# Design review: a helical minibinder for a Tortricidae odorant binding protein

Target, an odorant binding protein from Tortricidae: MYSSFITNHRSFQALSTIQKTLVQAQFLSKGLICVKNNPLTLEDINTFKMLKMPEGDHAKCFAACLFKNIGILDDMGKLTSSGARQSAKQVFANDESSLSKVENIVQECAKVNDEEVKDGDKGCERAALAFACLTQVGPKYGLDLQF

Starting minibinder, 64 residues: QSLAEVMKEMAEKMLDRAEDNDEKSEFLREHLREAERFAEEFEKGGGGDYEAYAYAFVYYFFNP

Predicted complex (target, then binder):
Amino acid sequence: MYSSFITNHRSFQALSTIQKTLVQAQFLSKGLICVKNNPLTLEDINTFKMLKMPEGDHAKCFAACLFKNIGILDDMGKLTSSGARQSAKQVFANDESSLSKVENIVQECAKVNDEEVKDGDKGCERAALAFACLTQVGPKYGLDLQF
Amino acid sequence: QSLAEVMKEMAEKMLDRAEDNDEKSEFLREHLREAERFAEEFEKGGGGDYEAYAYAFVYYFFNP
Repeated sequence: MYSSFITNHRSFQALSTIQKTLVQAQFLSKGLICVKNNPLTLEDINTFKMLKMPEGDHAKCFAACLFKNIGILDDMGKLTSSGARQSAKQVFANDESSLSKVENIVQECAKVNDEEVKDGDKGCERAALAFACLTQVGPKYGLDLQF
Repeated sequence: QSLAEVMKEMAEKMLDRAEDNDEKSEFLREHLREAERFAEEFEKGGGGDYEAYAYAFVYYFFNP
């Protein structure tokens, strides 16, 4: 019942409990380092958990640090489908259907790579654009984050 | 409760959610070991304000 209502344009069942936990553990390990230089307030944390980008440069730079450490942004702060696919293998292993969905999501959001950003290769502004796009497009392929 | 203690508690919660799945459980344990190592380094380094932010990240981001 729940999945039939939610999956009108996506599949909520794309992530199992273990897969969701793997994503959370990956965010935990890769994000913890990022807190040192990019501290988050409780308001920032709650905003991220609602899948929204908090206001302020610290939150954007946290997202950049996290995405670079996970591998979905390269060292120039640009989205990379191959990096995202490689990172997604830890969650999806050899599930080519799911890996292809990850690539399609990132490719649909690759337009953020063409945006002029004021902070260049630091990537904080581009990470915010990428976060907004990935969180909007992901459910379309049945891949959305829940914290 | 210290940063290392809250990290260990979070790792135990995540492991409890994992079912018997040898391959995915190995990746899960690897990430949790890395996170626990970072938490210990934060504490040993005398992190001050950084330790408090790390605590908030671990405790509030990953609890429902």

The site centred on a helical stretch of the target from T17 to K36. Binder helix 1 lay against target T21, Q24, A25 and L28, while helix 2 ran along the stretch and also reached target Q90. Helix 3 covered a largely hydrophobic surface including target F27, L28, V35, I45, F48 and F147. All structures and outcomes here are model predictions, and experiments might show different effects.

## The surface around target A25 and L28

The first candidate combined A18E and F62L. Binder A18, in a loop, had grazed target I18, and binder F62 had rested on target Q24, F27 and L28. The predicted effect was strongly negative, and the binder could not be placed with confidence. Leucine may have covered too little of that patch, but the new charge could also have been responsible.

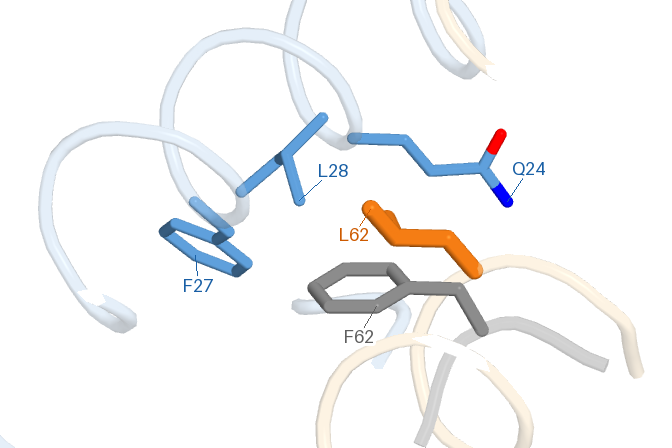
F62L beside target Q24, F27 and L28, with the old side chain gray, the new one orange and target residues blue. Throughout, dashed lines are the polar contacts of just the one model drawn; the discussion ignores those that don't recur across predictions.

L32Y enlarged a helix 2 leucine that had only brushed target A25 and L28. Predicted affinity fell sharply. No reliable binding arrangement emerged, possibly because the position had too little room for a tyrosine ring.

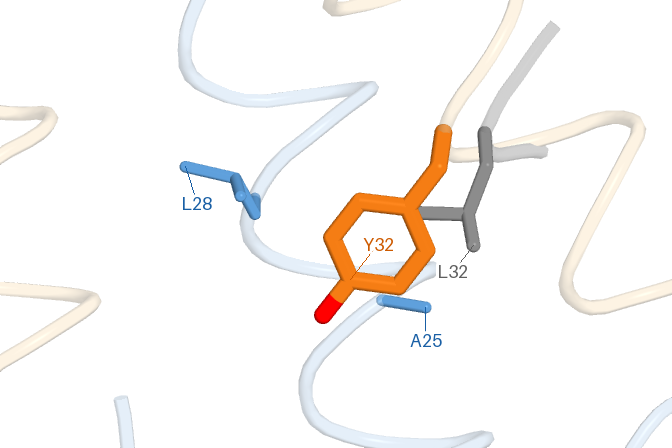
L32Y near target A25 and L28.

## Helix 2 at target S29 and Q90

H31N came with N63L. Binder H31 had lain against target A25 and Q26 and hydrogen-bonded to S29 and Q90, while the binder's loop residue N63 had made a backbone hydrogen bond with target K49. The result was a large predicted loss. Asparagine kept the packing without the hydrogen bonds, and leucine hardly reached target K49. Lost polar contacts at either position could explain this.

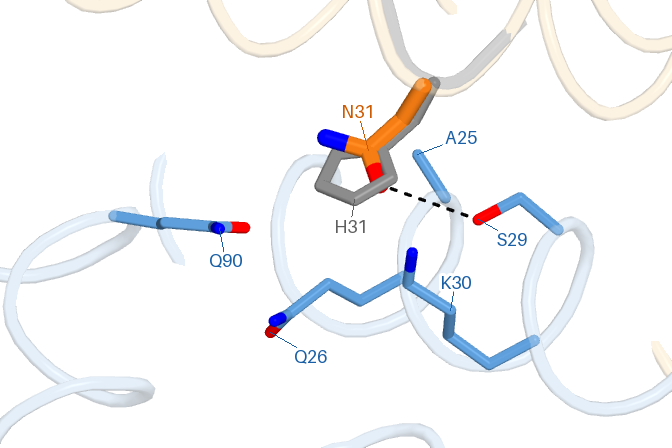
H31N among target A25, Q26, S29 and Q90.

K24F and H31F put phenylalanines on helix 2, replacing the lysine that lay across target I18 and L22 and the same histidine. By the score, this candidate was far inferior to the start. Binder F24 kept the lysine's partners, and F31 met target A25 and Q90. A phenyl ring cannot supply histidine's hydrogen bonds, a plausible cause, although neither mutation was tested alone.

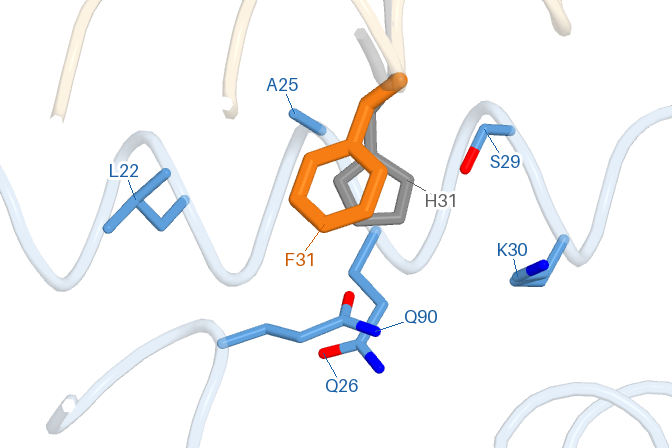
H31F with target A25, Q26, S29 and Q90.

## The edge at target K36

Y50D replaced a helix 3 tyrosine that had leaned on target K36. Predicted affinity rose, and this became the best design so far. Aspartate made only marginal contact with the lysine, but opposite charges attract across a gap, which may explain the gain. Elsewhere, binder K24 picked up target V91 and binder F27 picked up target L22, while binder R17 lost its hydrogen bond to target Q24.

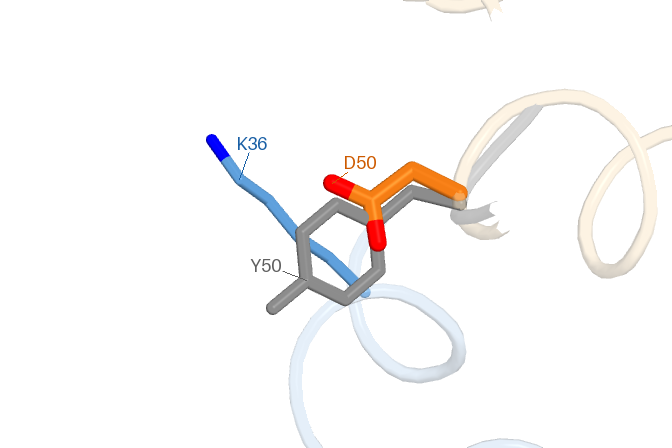
Y50D beside target K36.

With D50 carried forward, F42Y added a hydroxyl to a helix 2 ring that sat on target L32 and K36. The predicted effect was about neutral, and F42 stayed. Tyrosine kept the packing and hydrogen-bonded to the backbone of those residues. The new bonds may only have repaid the cost of taking the hydroxyl out of water.

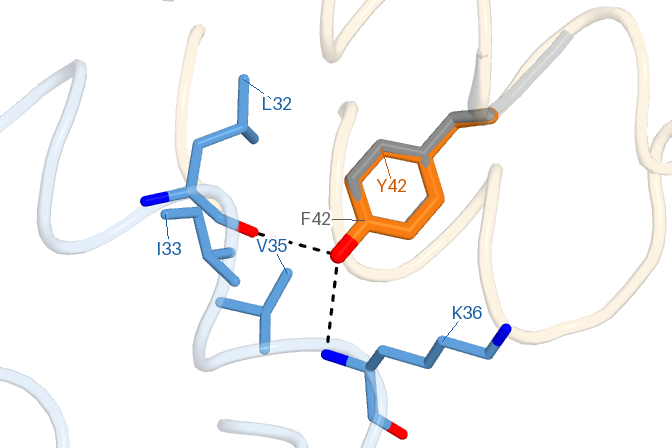
F42Y alongside target L32, I33, V35 and K36.

## Helix 1 and the ends of helix 3

The next candidate carried M7Y and D22E. Binder M7, on helix 1, had touched target L28, and the binder's loop residue D22 had skimmed target I18. Predicted affinity dropped far below that of the best design so far. Tyrosine still met target L28, glutamate found no lasting partner, and binder K24 lost target Q19 and V91. The binder may have shifted, though the contacts do not show which mutation mattered.

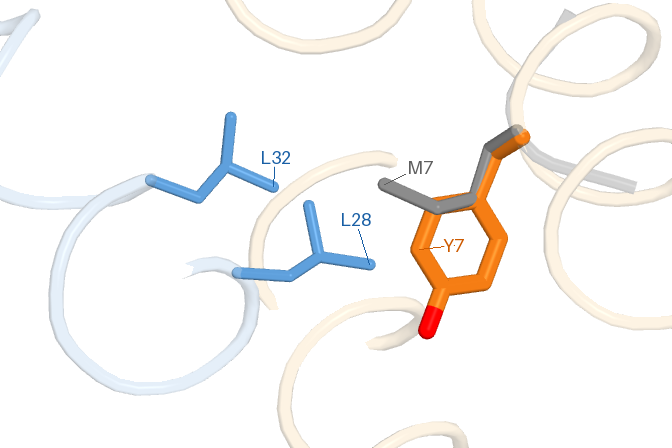
M7Y near target L28 and L32.

D50E and F61P both altered helix 3, where D50 had lain just within reach of target K36 and F61 had nestled among target I45, F48, K49 and F147. A large predicted loss followed, with no dependable placement of the binder. Proline removes the aromatic ring and tends to disrupt helices, making it the likelier cause, but its effect was not isolated.

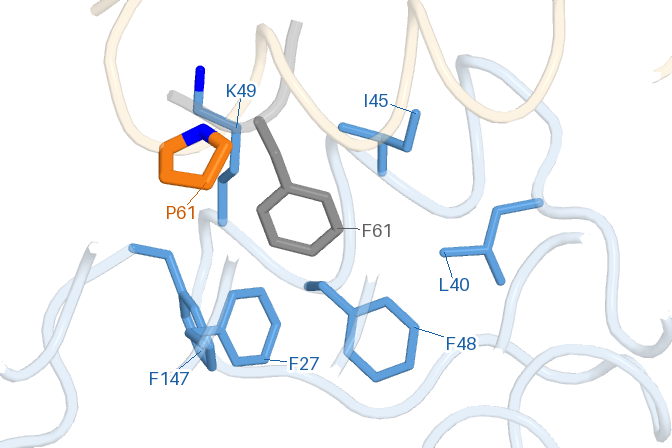
F61P laid onto the earlier design's pose, with target F27, I45, F48, K49 and F147.

## The centre of the interface

H31Q changed only the binder histidine that contacted target A25 and Q26 and hydrogen-bonded to S29 and Q90. The predicted effect was strongly negative. Glutamine made no more than glancing contact with these residues. Polarity alone was apparently insufficient: histidine's compact ring probably held its hydrogen-bonding atoms where the target could use them.

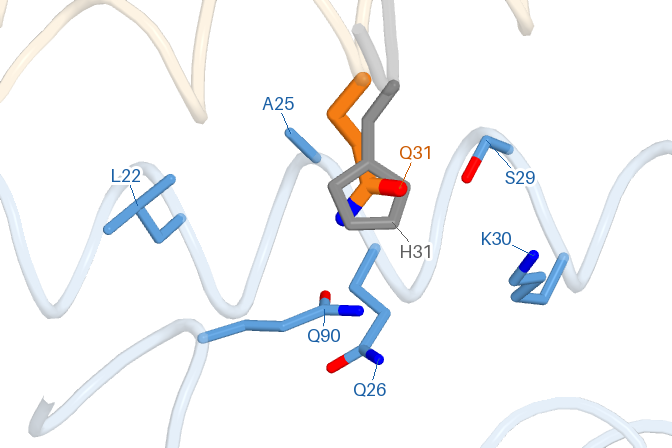
H31Q facing target A25, Q26, S29 and Q90.

H31Q was then paired with F57Y, at a helix 3 ring that had been surrounded by target L28, G31, L32, V35 and F62. This candidate was inferior by the score to the best design so far, though less severely than H31Q alone. Tyrosine hydrogen-bonded to the backbone of target F27 while losing target L28, and glutamine now bonded to target S29. F57Y thus seemed to compensate in part, but it was never tried with histidine retained.

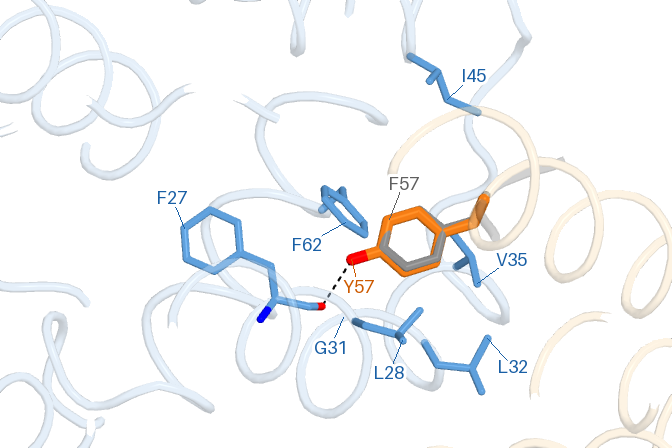
F57Y amid target F27, L28, G31, L32, V35 and F62.

F57L put a smaller, branched side chain into the same hydrophobic patch around target G31. Predicted affinity fell steeply, and the binder's position became uncertain. Because glycine has no side chain, it can leave a hollow on a helix, which a flat ring probably filled better than leucine.

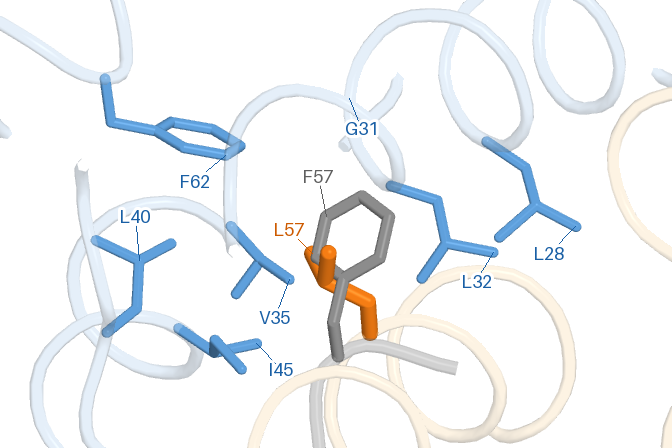
F57L with target L28, G31, L32, V35 and F62.

## Helix 2 at target L22

L28Y replaced the binder leucine that had rested against target T21 and L22. It proved far inferior by the score, and no convincing complex was modelled. As at binder position 32, tyrosine may have been too bulky for the space between helices.

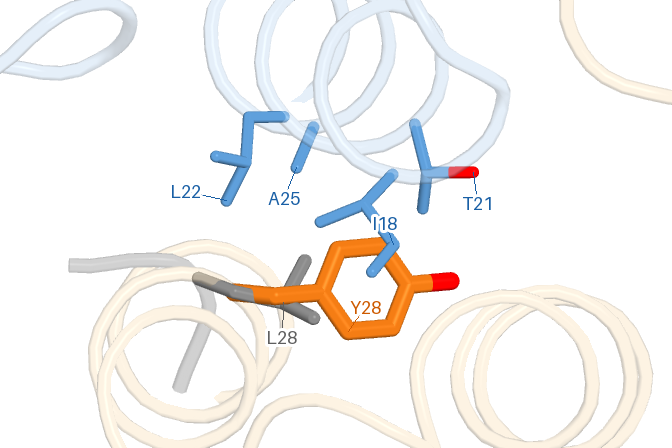
L28Y near target I18, T21, L22 and A25.

F27Y modified the neighbouring binder ring, which had touched target L22 and Q90. Predicted affinity was essentially unchanged, so phenylalanine was kept. Tyrosine held the same partners, suggesting that the ring did the work and the hydroxyl was simply tolerated.

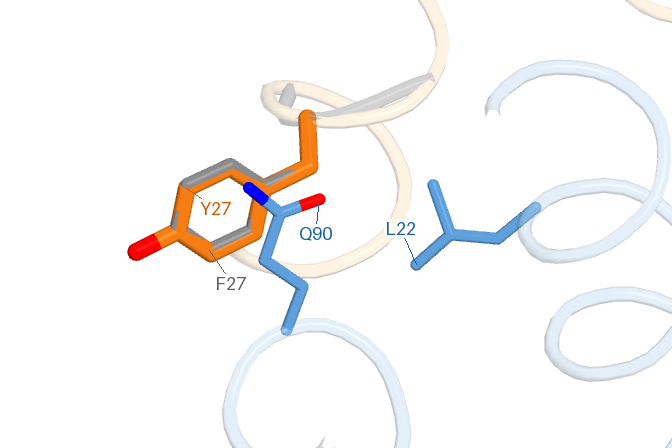
F27Y beside target L22 and Q90.

## Helices 2 and 3, from target Q24 to the P39 loop

E34H was combined with Y53V. Binder E34 had formed a salt bridge with target K30, and binder Y53 had covered target P39 and L40. The pair produced a large predicted loss and left no trustworthy structure of the complex. Removing the negative charge could have contributed, as could introducing valine, which is short and less suited to helices.

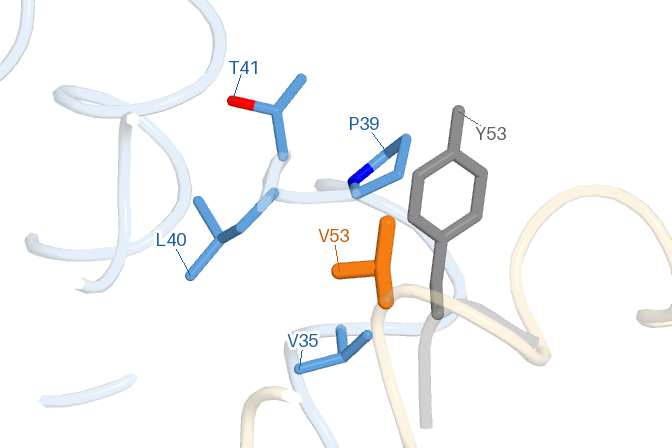
Y53V next to target V35, P39, L40 and T41.

A39G and F62Y changed a helix 2 alanine that had lightly touched target L32 and the helix 3 ring lying on target Q24, F27 and L28. Predicted affinity fell by a wide margin. Glycine remained at the fringe of target L32, while tyrosine had no persistent target contact. The hydroxyl may have suited this mostly nonpolar patch poorly, or glycine may have loosened helix 2.

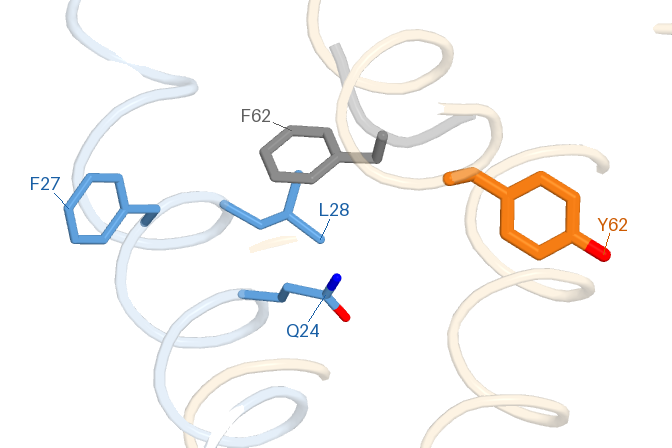
F62Y with target Q24, F27 and L28.

F38L and Y53H replaced the binder rings that had covered target L32 and I33, and target P39 and L40, respectively. The predicted effect was positive, and both mutations were kept. Leucine retained only target L32, and histidine only target P39. However, binder V58 now packed against target L28 and L32, and binder D50 closed on target K36. The smaller side chains may have let helix 3 settle closer, though neither can be credited alone.

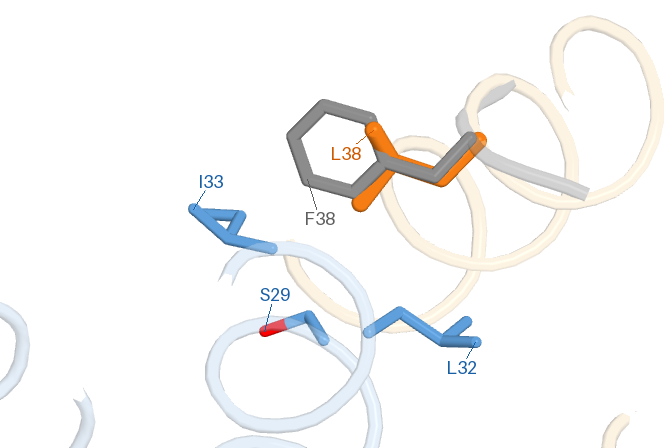
F38L near target S29, L32 and I33.

## The whole interface

The best design overall carried F38L, Y50D and Y53H: QSLAEVMKEMAEKMLDRAEDNDEKSEFLREHLREAERLAEEFEKGGGGDDEAHAYAFVYYFFNP

It was far superior to the start by the score, and its interface was predicted with confidence.

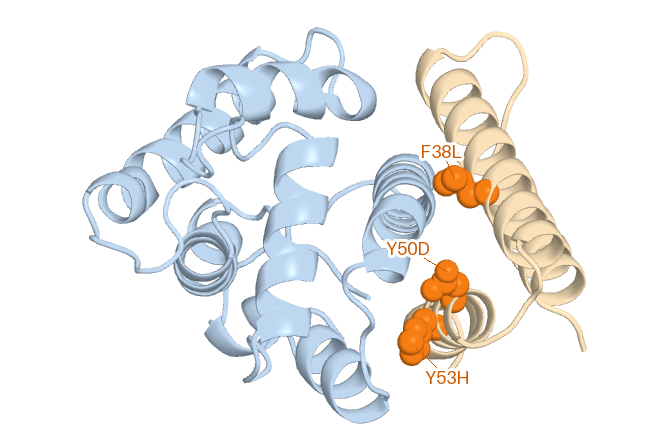
The final complex, with the target pale blue, the binder pale orange and the side chains changed by F38L, Y50D and Y53H as orange spheres.

## What this target wants from a binder

The predictions favored an aromatic face on helix 3: F57 over target G31, F61 against target I45, F48 and F147, and binder F62 on target F27 and L28. The evidence was most direct at position 57, since 61 and 62 were only mutated alongside other positions. On helix 2 they favored H31, hydrogen-bonded to target S29 and Q90 and flanked by binder leucines 28 and 32. Every candidate lacking that histidine showed a predicted loss.

The edges allowed more change. The predictions preferred aspartate at binder position 50, near target K36, and the smaller binder pair L38 and H53. Binder positions 27 and 42 accepted either phenylalanine or tyrosine.

The clearest things to avoid in the binder were tyrosine at 28 or 32, leucine at 57 and replacement of H31. With less certainty, the paired mutations also argued against proline or glycine within the helices and against removing the charge opposite target K30.